User: What surface does this minibinder cover on its target, a response regulator from Hyphomicrobiales?

Target: MKRILVVEDEPLIAMEVESILEDGGHVVVGVARDADAAFAMAEREKPDAATMDIDLARKTSGLDAAERLYRRLGVRSVFVSSRIDARVIAAAADFEPLGFVSKPPWKTELLAALRKLE

Starting binder: SALERLLYLLTERNPRARALFEEFRKKEQNYRSTVDFIKYLLNNVDLDPRTRRRFRRLLGYVKVMAYRRGQYSAEEDSDEYVDIFLRWISQ

Backbone model:
Amino acid sequence: MKRILVVEDEPLIAMEVESILEDGGHVVVGVARDADAAFAMAEREKPDAATMDIDLARKTSGLDAAERLYRRLGVRSVFVSSRIDARVIAAAADFEPLGFVSKPPWKTELLAALRKLE
Amino acid sequence: SALERLLYLLTERNPRARALFEEFRKKEQNYRSTVDFIKYLLNNVDLDPRTRRRFRRLLGYVKVMAYRRGQYSAEEDSDEYVDIFLRWISQ
């Protein structure tokens, strides 16, 4: 069981990710729609990890949020993206990513990435 | 679609709900028919509390979407879950 922050602007995807995480035995401590909300929630809730939608309003915004969580709070992220390619992987490399999951988020992929926290 | 995937996920553990979902997905779908489907499940299927909570939250979302497309009016239903969802999307 880990405490997870979900960072996702699309309500249906956020509900889907929440459901997957809860079914995997995790606790969702919050759902943030942007980088500032994500940081504020992480600072307050001190999650073990985050799921991070790179495709928020802007790709830089999601990567920027993950960088802040990692460098400021030590919170690592599982990145969720509509496309996972070398540019996405390279952009996130310095933030100790737990993994990369394509949209739509498959239960097995998402939960497997979080096992790195064990 | 994301909505269809979520409905599939939420009906996974209840055989009656899954059977009703499979019949629902055979028909033409829009936000209004999805509202009707979720309301039917909530009123007629013995869902565990977690699944029931998830469907109530989803119902709020789908009502707002149906309302925005002119497929639904606030007069037809309680606005409790709509208010909760609207607060979430506004902050």

Reply: It covers a mostly helical face, where the target's P11, L12 and M15 form a nonpolar patch beside the acidic E16, E18, E22 and D23. Binder helices 1, 4 and 5 meet the patch with leucines and aromatic rings, while arginines pair with the acids. All structures and binding outcomes here are computed, with no measurement behind them.

User: What happens with the binder swap Q71E?

Reply: It comes out ahead in the prediction and becomes the working design. Neither the old glutamine nor the new glutamate keeps steady contact with the target from this loop, so the contacts don't explain the gain.

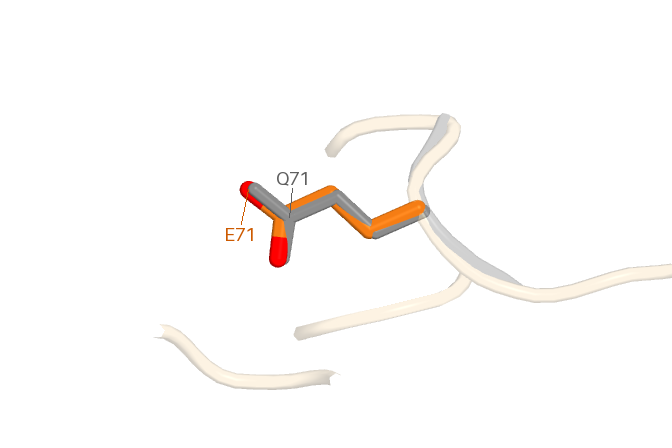
Q71E has no target residue near enough to draw; close-ups show old side chains in gray, new ones in orange and target residues in blue. Here and below, any dashes link polar atoms that lie close in one sampled model; some don't hold up in repeat predictions, and the text doesn't count them.

User: And L3M+L6M+E12D+Y61W?

Reply: The modelled interface deteriorates sharply, leaving no reliable pose. The binder's L3, L6 and Y61 cover the target's nonpolar patch, and its E12 pairs with target K107. Reshaping three packing residues while shortening the acid may spoil the fit, but no single swap can be blamed.

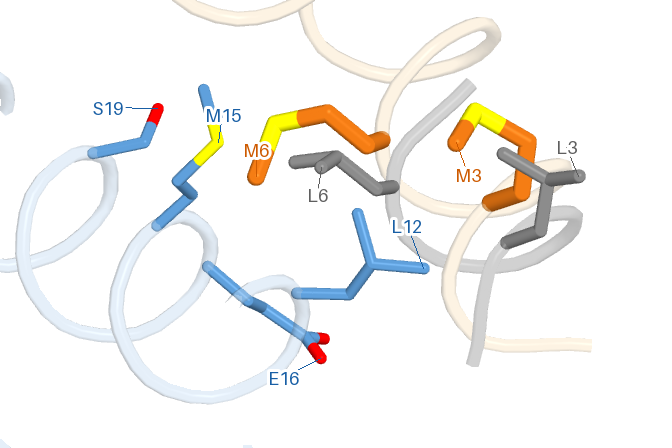
L6M and L3M with target L12, M15, E16 and S19.

User: How does R13K+R25A+R50Q+Y61F fare?

Reply: It is predicted to bind far worse, and its placement is uncertain. In the working design, R13 sits near a like charge, target K107, while R25 has no steady partner. The swaps also remove the charge R50 offers target D23 and the hydroxyl of Y61, whose ring lies on the patch.

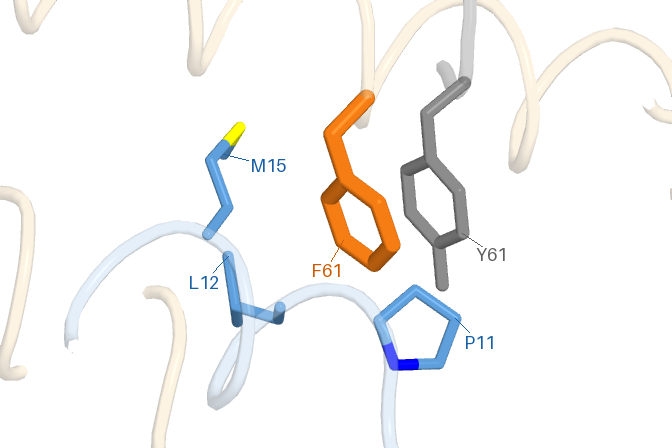
Y61F with target P11, L12 and M15.

User: What about R57K+Y61F?

Reply: This pair falls far behind in the prediction. The new phenylalanine still covers target P11, L12 and M15, and binder L58 settles against M15. However, the salt bridge from position 57 moves from target E18 to E22, which suggests a shifted fit.

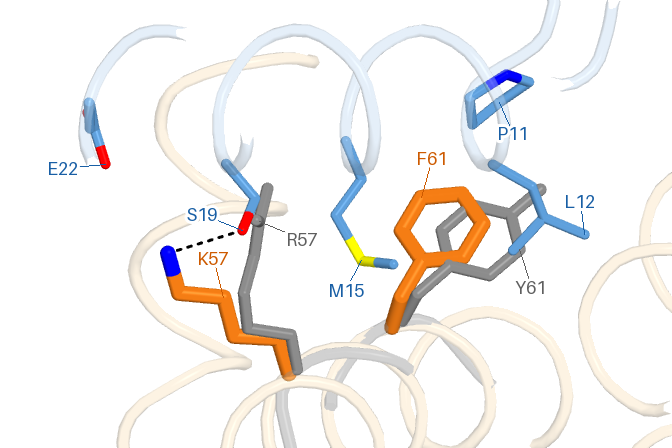
Y61F and R57K with target P11, L12, M15, S19 and E22, the old binder overlaid on the new pose.

User: And R50Q+Y61F?

Reply: It is far inferior by the score, with no dependable pose. Neutral glutamine cannot reproduce R50's salt bridge to target D23, though the change to the ring on the patch could equally be responsible.

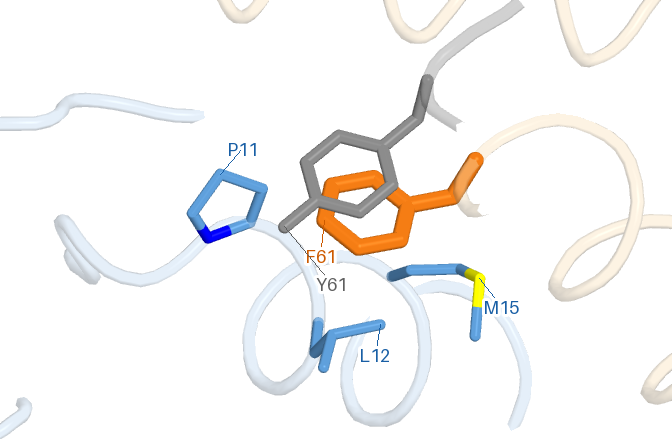
Y61F beside the target's P11, L12 and M15.

User: What does Y61F do alone?

Reply: It is predicted to weaken binding greatly. The tyrosine rests on target P11, L12 and M15, and without its hydroxyl the binder finds no convincing placement. No hydrogen bond to the target accounts for that. Still, this swap alone may be enough to explain the losses in the preceding three steps.

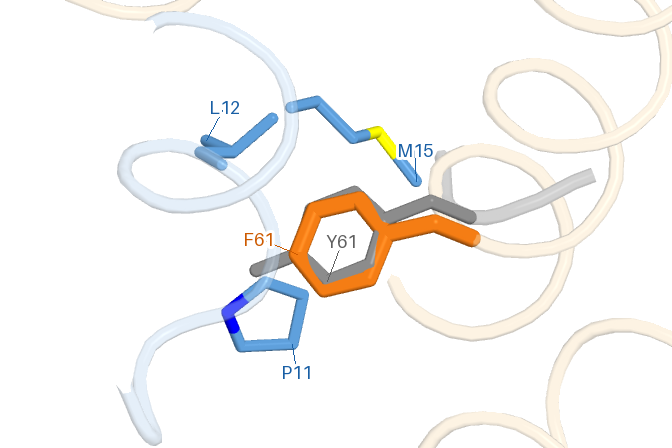
Y61F near target residues P11, L12 and M15.

User: What comes of R57P+L58E?

Reply: The design comes out far behind in the prediction, without a trustworthy pose. Proline removes R57's charge pairing with target E18 and may distort helix 4. Glutamate puts a charge where L58 grazes the nonpolar target residues L12 and M15.

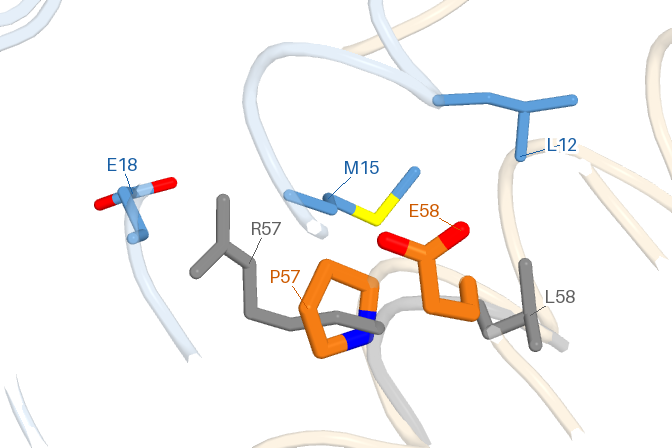
R57P and L58E with target L12, M15 and E18, the variant overlaid on the earlier pose.

User: How about L3E+L10Y+L58F+Q91G?

Reply: It is predicted to bind worse. Binder E3 keeps the leucine's contact with target L12, and F58 now leans on L12 too. Y10 turns a faint contact with target S19 into a hydrogen bond, while G91 trades a brush with target R33 for a backbone hydrogen bond to target R58. Placing a charge against L12 may outweigh these additions.

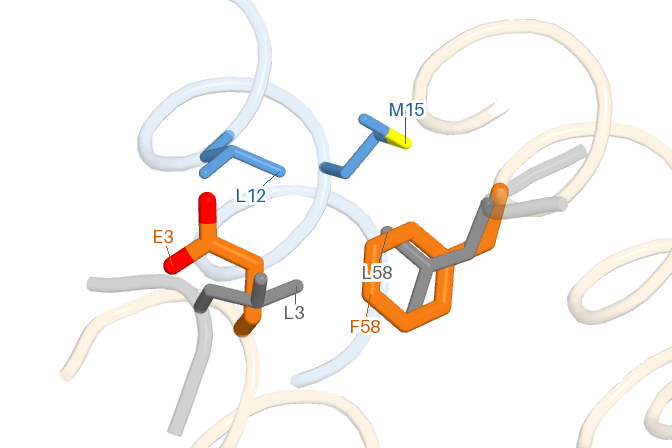
L58F and L3E with target L12 and M15.

User: And R5Y+L6R+R54L+W88N?

Reply: The modelled interface deteriorates badly, and no clear pose emerges. The swaps remove the charges that link R5 to target E16 and R54 to target E22 and D23. They also put polar groups where L6 covers target M15 and W88 covers target P11 and V31, so several mismatches probably add up.

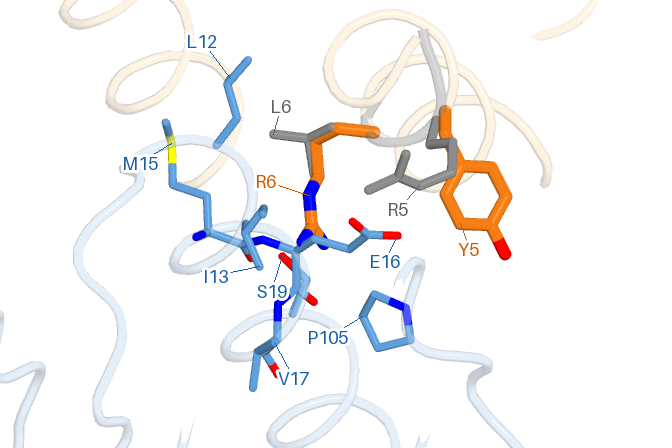
L6R and R5Y with target L12, M15, E16 and S19, the variant overlaid on the earlier pose.

User: What does L6M+L9Q+L10I+R50Y do?

Reply: Predicted binding is far worse, with the binder's position unresolved. The three leucines line helix 1, facing target M15, E16 and, loosely, S19. Altering that row while giving up R50's salt bridge to target D23 may loosen two helices at once.

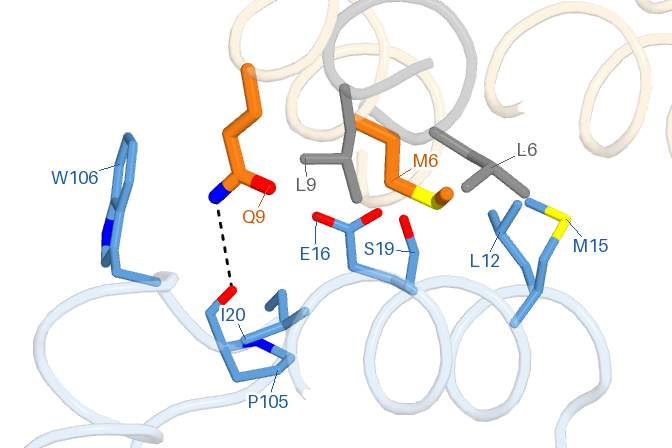
L6M and L9Q with target L12, M15, E16, S19 and I20.

User: What about R54I?

Reply: By the score it is far inferior, and it has no reliable pose. R54 lies across target S19 and forms salt bridges with both E22 and D23. Short, uncharged isoleucine can make neither bridge, suggesting that reach and positive charge matter here.

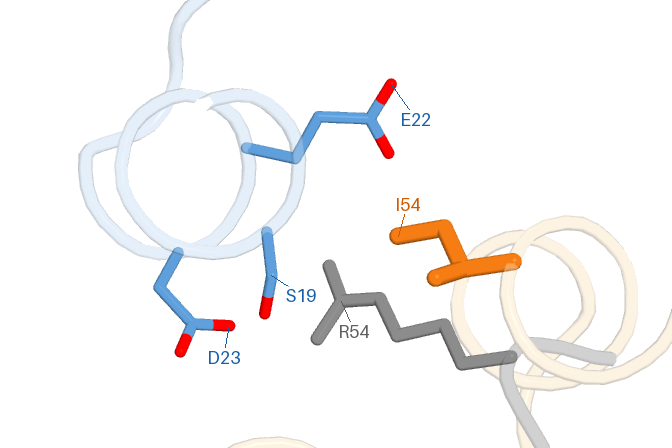
R54I with target S19, E22 and D23.

User: And L9F+R50K?

Reply: The pair comes out behind in the prediction. Lysine preserves the bridge to target D23, and binder L58 gains contact with target M15. But where L9 rests against target E16, the phenylalanine only skims S19 and D23, a possible source of the loss.

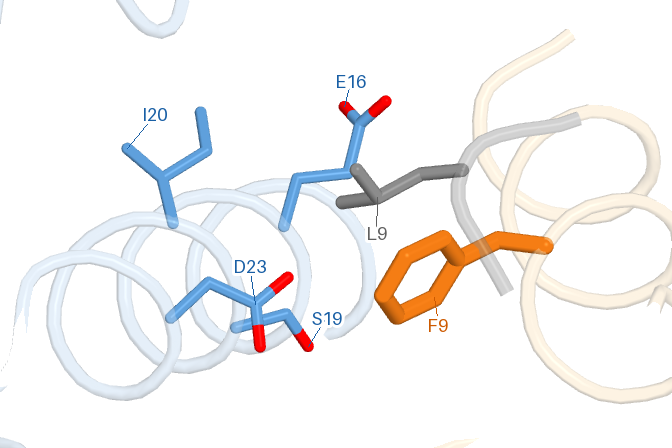
L9F with target E16, S19, I20 and D23.

User: How does W88Y fare?

Reply: It is about level in the prediction, so the working design keeps tryptophan. The smaller ring loses steady contact with target P11 and V31, while binder L58 closes onto target M15, perhaps compensating.

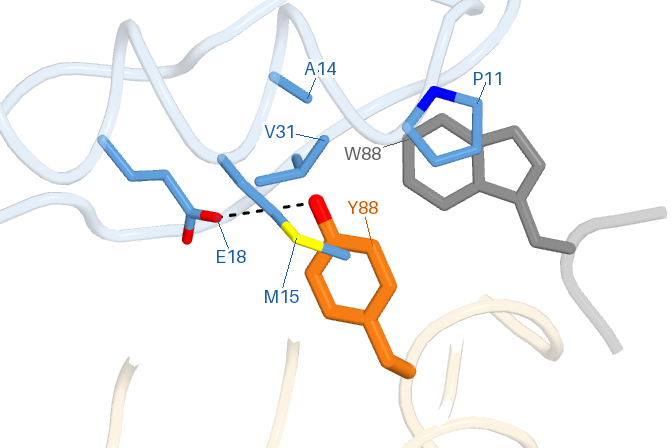
W88Y with target P11, A14, M15, E18 and V31, the old binder overlaid on the new pose.

User: What happens with L58A?

Reply: It is predicted to weaken binding severely, and the pose becomes uncertain. L58 only grazes target L12 and M15, so its direct contacts hardly explain the size of the loss. Its bulk may support the neighboring binder side chains.

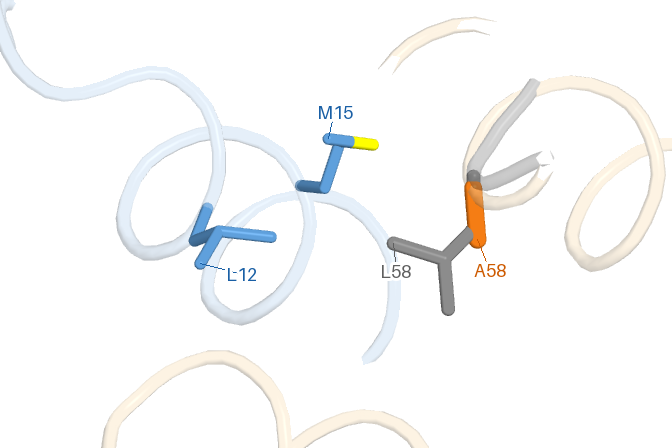
L58A with target L12 and M15, the variant overlaid on the earlier pose.

User: And R13K+R57K?

Reply: The modelled interface improves, and both swaps enter the working design. Position 13 leaves the like charge of target K107 and lightly meets target D23. K57 keeps the bridge to target E18 and lays its carbon chain against M15, which binder L58 now also contacts firmly. Less repulsion and closer packing could both contribute.

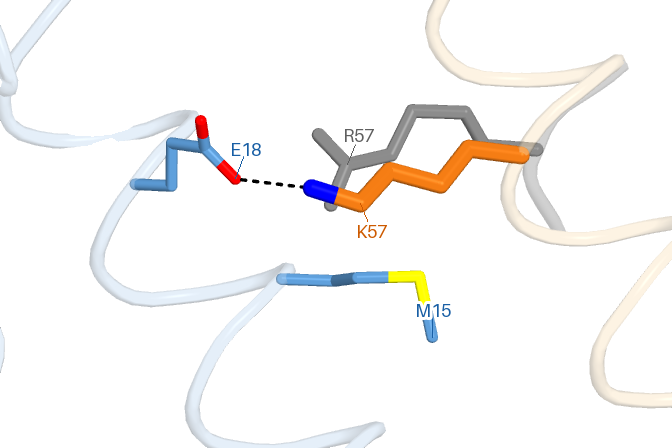
R57K with target M15 and E18.

User: What about K13R+R54H+W88Y+Q91R?

Reply: This is predicted to bind far worse than the new working design. Position 13 returns to target K107. H54 touches target E18 and S19 and hydrogen-bonds to E22, but both of the arginine's salt bridges are gone. Y88 loses the tryptophan's contacts with target D9, P11, V31 and R33, and R91 loses a faint one with target R58. Binder F85 also leaves the patch. New contacts from binder R50 to target E22 and from binder R53 to target E18 apparently cannot compensate.

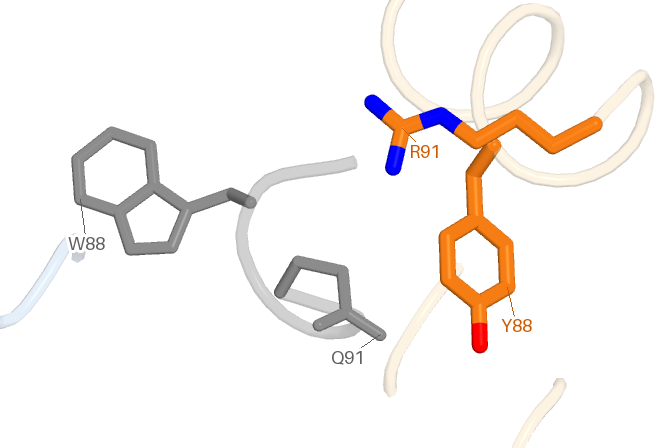
W88Y and Q91R, with the old binder overlaid on the new pose and no target residue near enough to draw.

User: And L9I+L10M+R50V+L58R?

Reply: It lands far behind in the prediction, with no settled placement. Arginine brings a charge to where L58 meets target M15, and valine cannot pair with target D23 as R50 does. Reshaping the leucines facing target E16 and S19 may add to the cost.

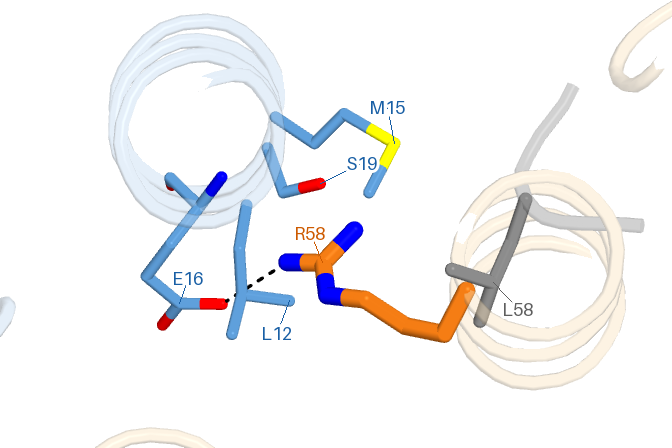
L58R with target L12, M15, E16 and S19.

User: How does A2L+L3V+R50W+Y61R do?

Reply: The modelled interface deteriorates greatly, leaving the pose in doubt. The first two swaps change the shapes that fit around target L12, and R50W gives up the bridge to target D23. Y61R replaces a ring on the nonpolar patch with a charged chain, probably a poor match.

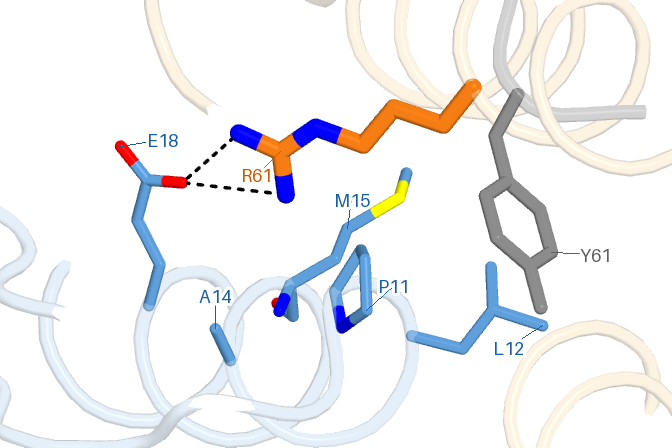
Y61R with target P11, L12, A14, M15 and E18.

User: What about P49D+F55L+Y61F+Y81D?

Reply: It is predicted to bind better and becomes the working design. F61 covers target P11, L12 and M15 as tyrosine does, while positions 49, 55 and 81 have no steady target contact before or after. Binder W88 leaves target D9 and R33 to lie against A14 and M15 and hydrogen-bond to E18. Since Y61F alone is costly in an earlier design, its effect seems to depend on the surrounding binder sequence. No single swap can take the credit.

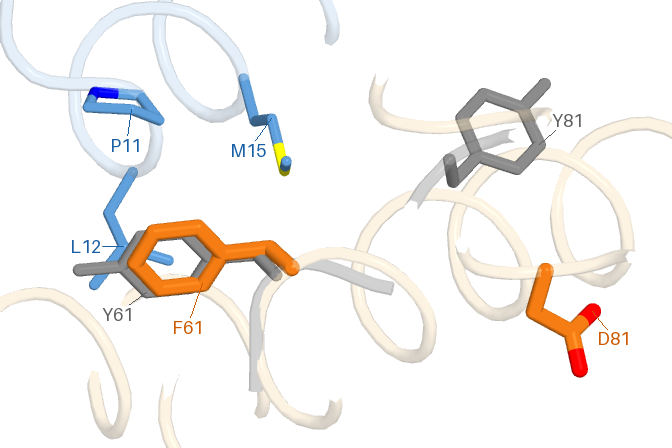
Y61F and Y81D with target P11, L12 and M15.

User: Which design is best overall?

Reply: The one carrying R13K+P49D+F55L+R57K+Y61F+Q71E+Y81D. It is predicted to bind far better than the starting binder, and its interface is modelled with confidence.

Final binder: SALERLLYLLTEKNPRARALFEEFRKKEQNYRSTVDFIKYLLNNVDLDDRTRRRLRKLLGFVKVMAYRRGEYSAEEDSDEDVDIFLRWISQ

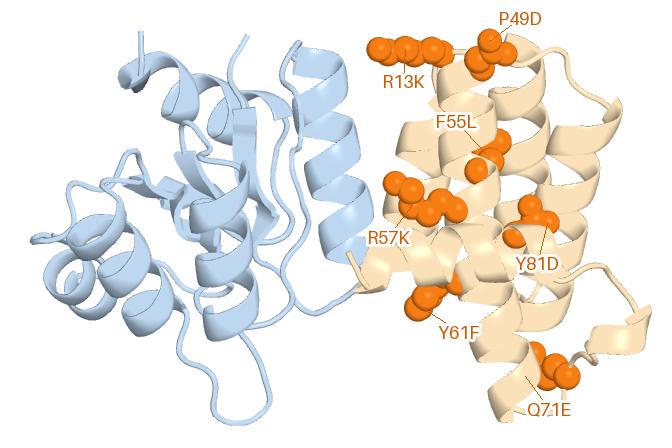
The whole final complex, with the target in pale blue, the binder in pale orange and side chains that differ from the start as orange spheres.

User: So what does this target want from a binder?

Reply: The predictions favor nonpolar cover for the target's P11, L12 and M15, supplied by binder A2, L3, L6, L58, F61, F85, W88 and I89. Position 58 does best as leucine. Position 61 suits an aromatic ring, with the choice of tyrosine or phenylalanine depending on the rest of the binder. W88 makes broad contacts, although tyrosine there is about neutral in an earlier design.

Around that patch, the predictions favor long, positive side chains. Binder R5 pairs with target E16, against which binder L9 also rests. Binder K57 pairs with target E18, binder R54 with target E22 and D23, and binder K13 and R50 with target D23. The evidence is clearest for R54, since the others change only in groups.

The predictions argue against removing R54's charge, shrinking L58 or putting charges on the nonpolar patch, and more tentatively against proline in the middle of helix 4 or a positive group beside target K107. Positions away from the target also deserve attention, as Q71E improves predicted binding without a steady contact of its own.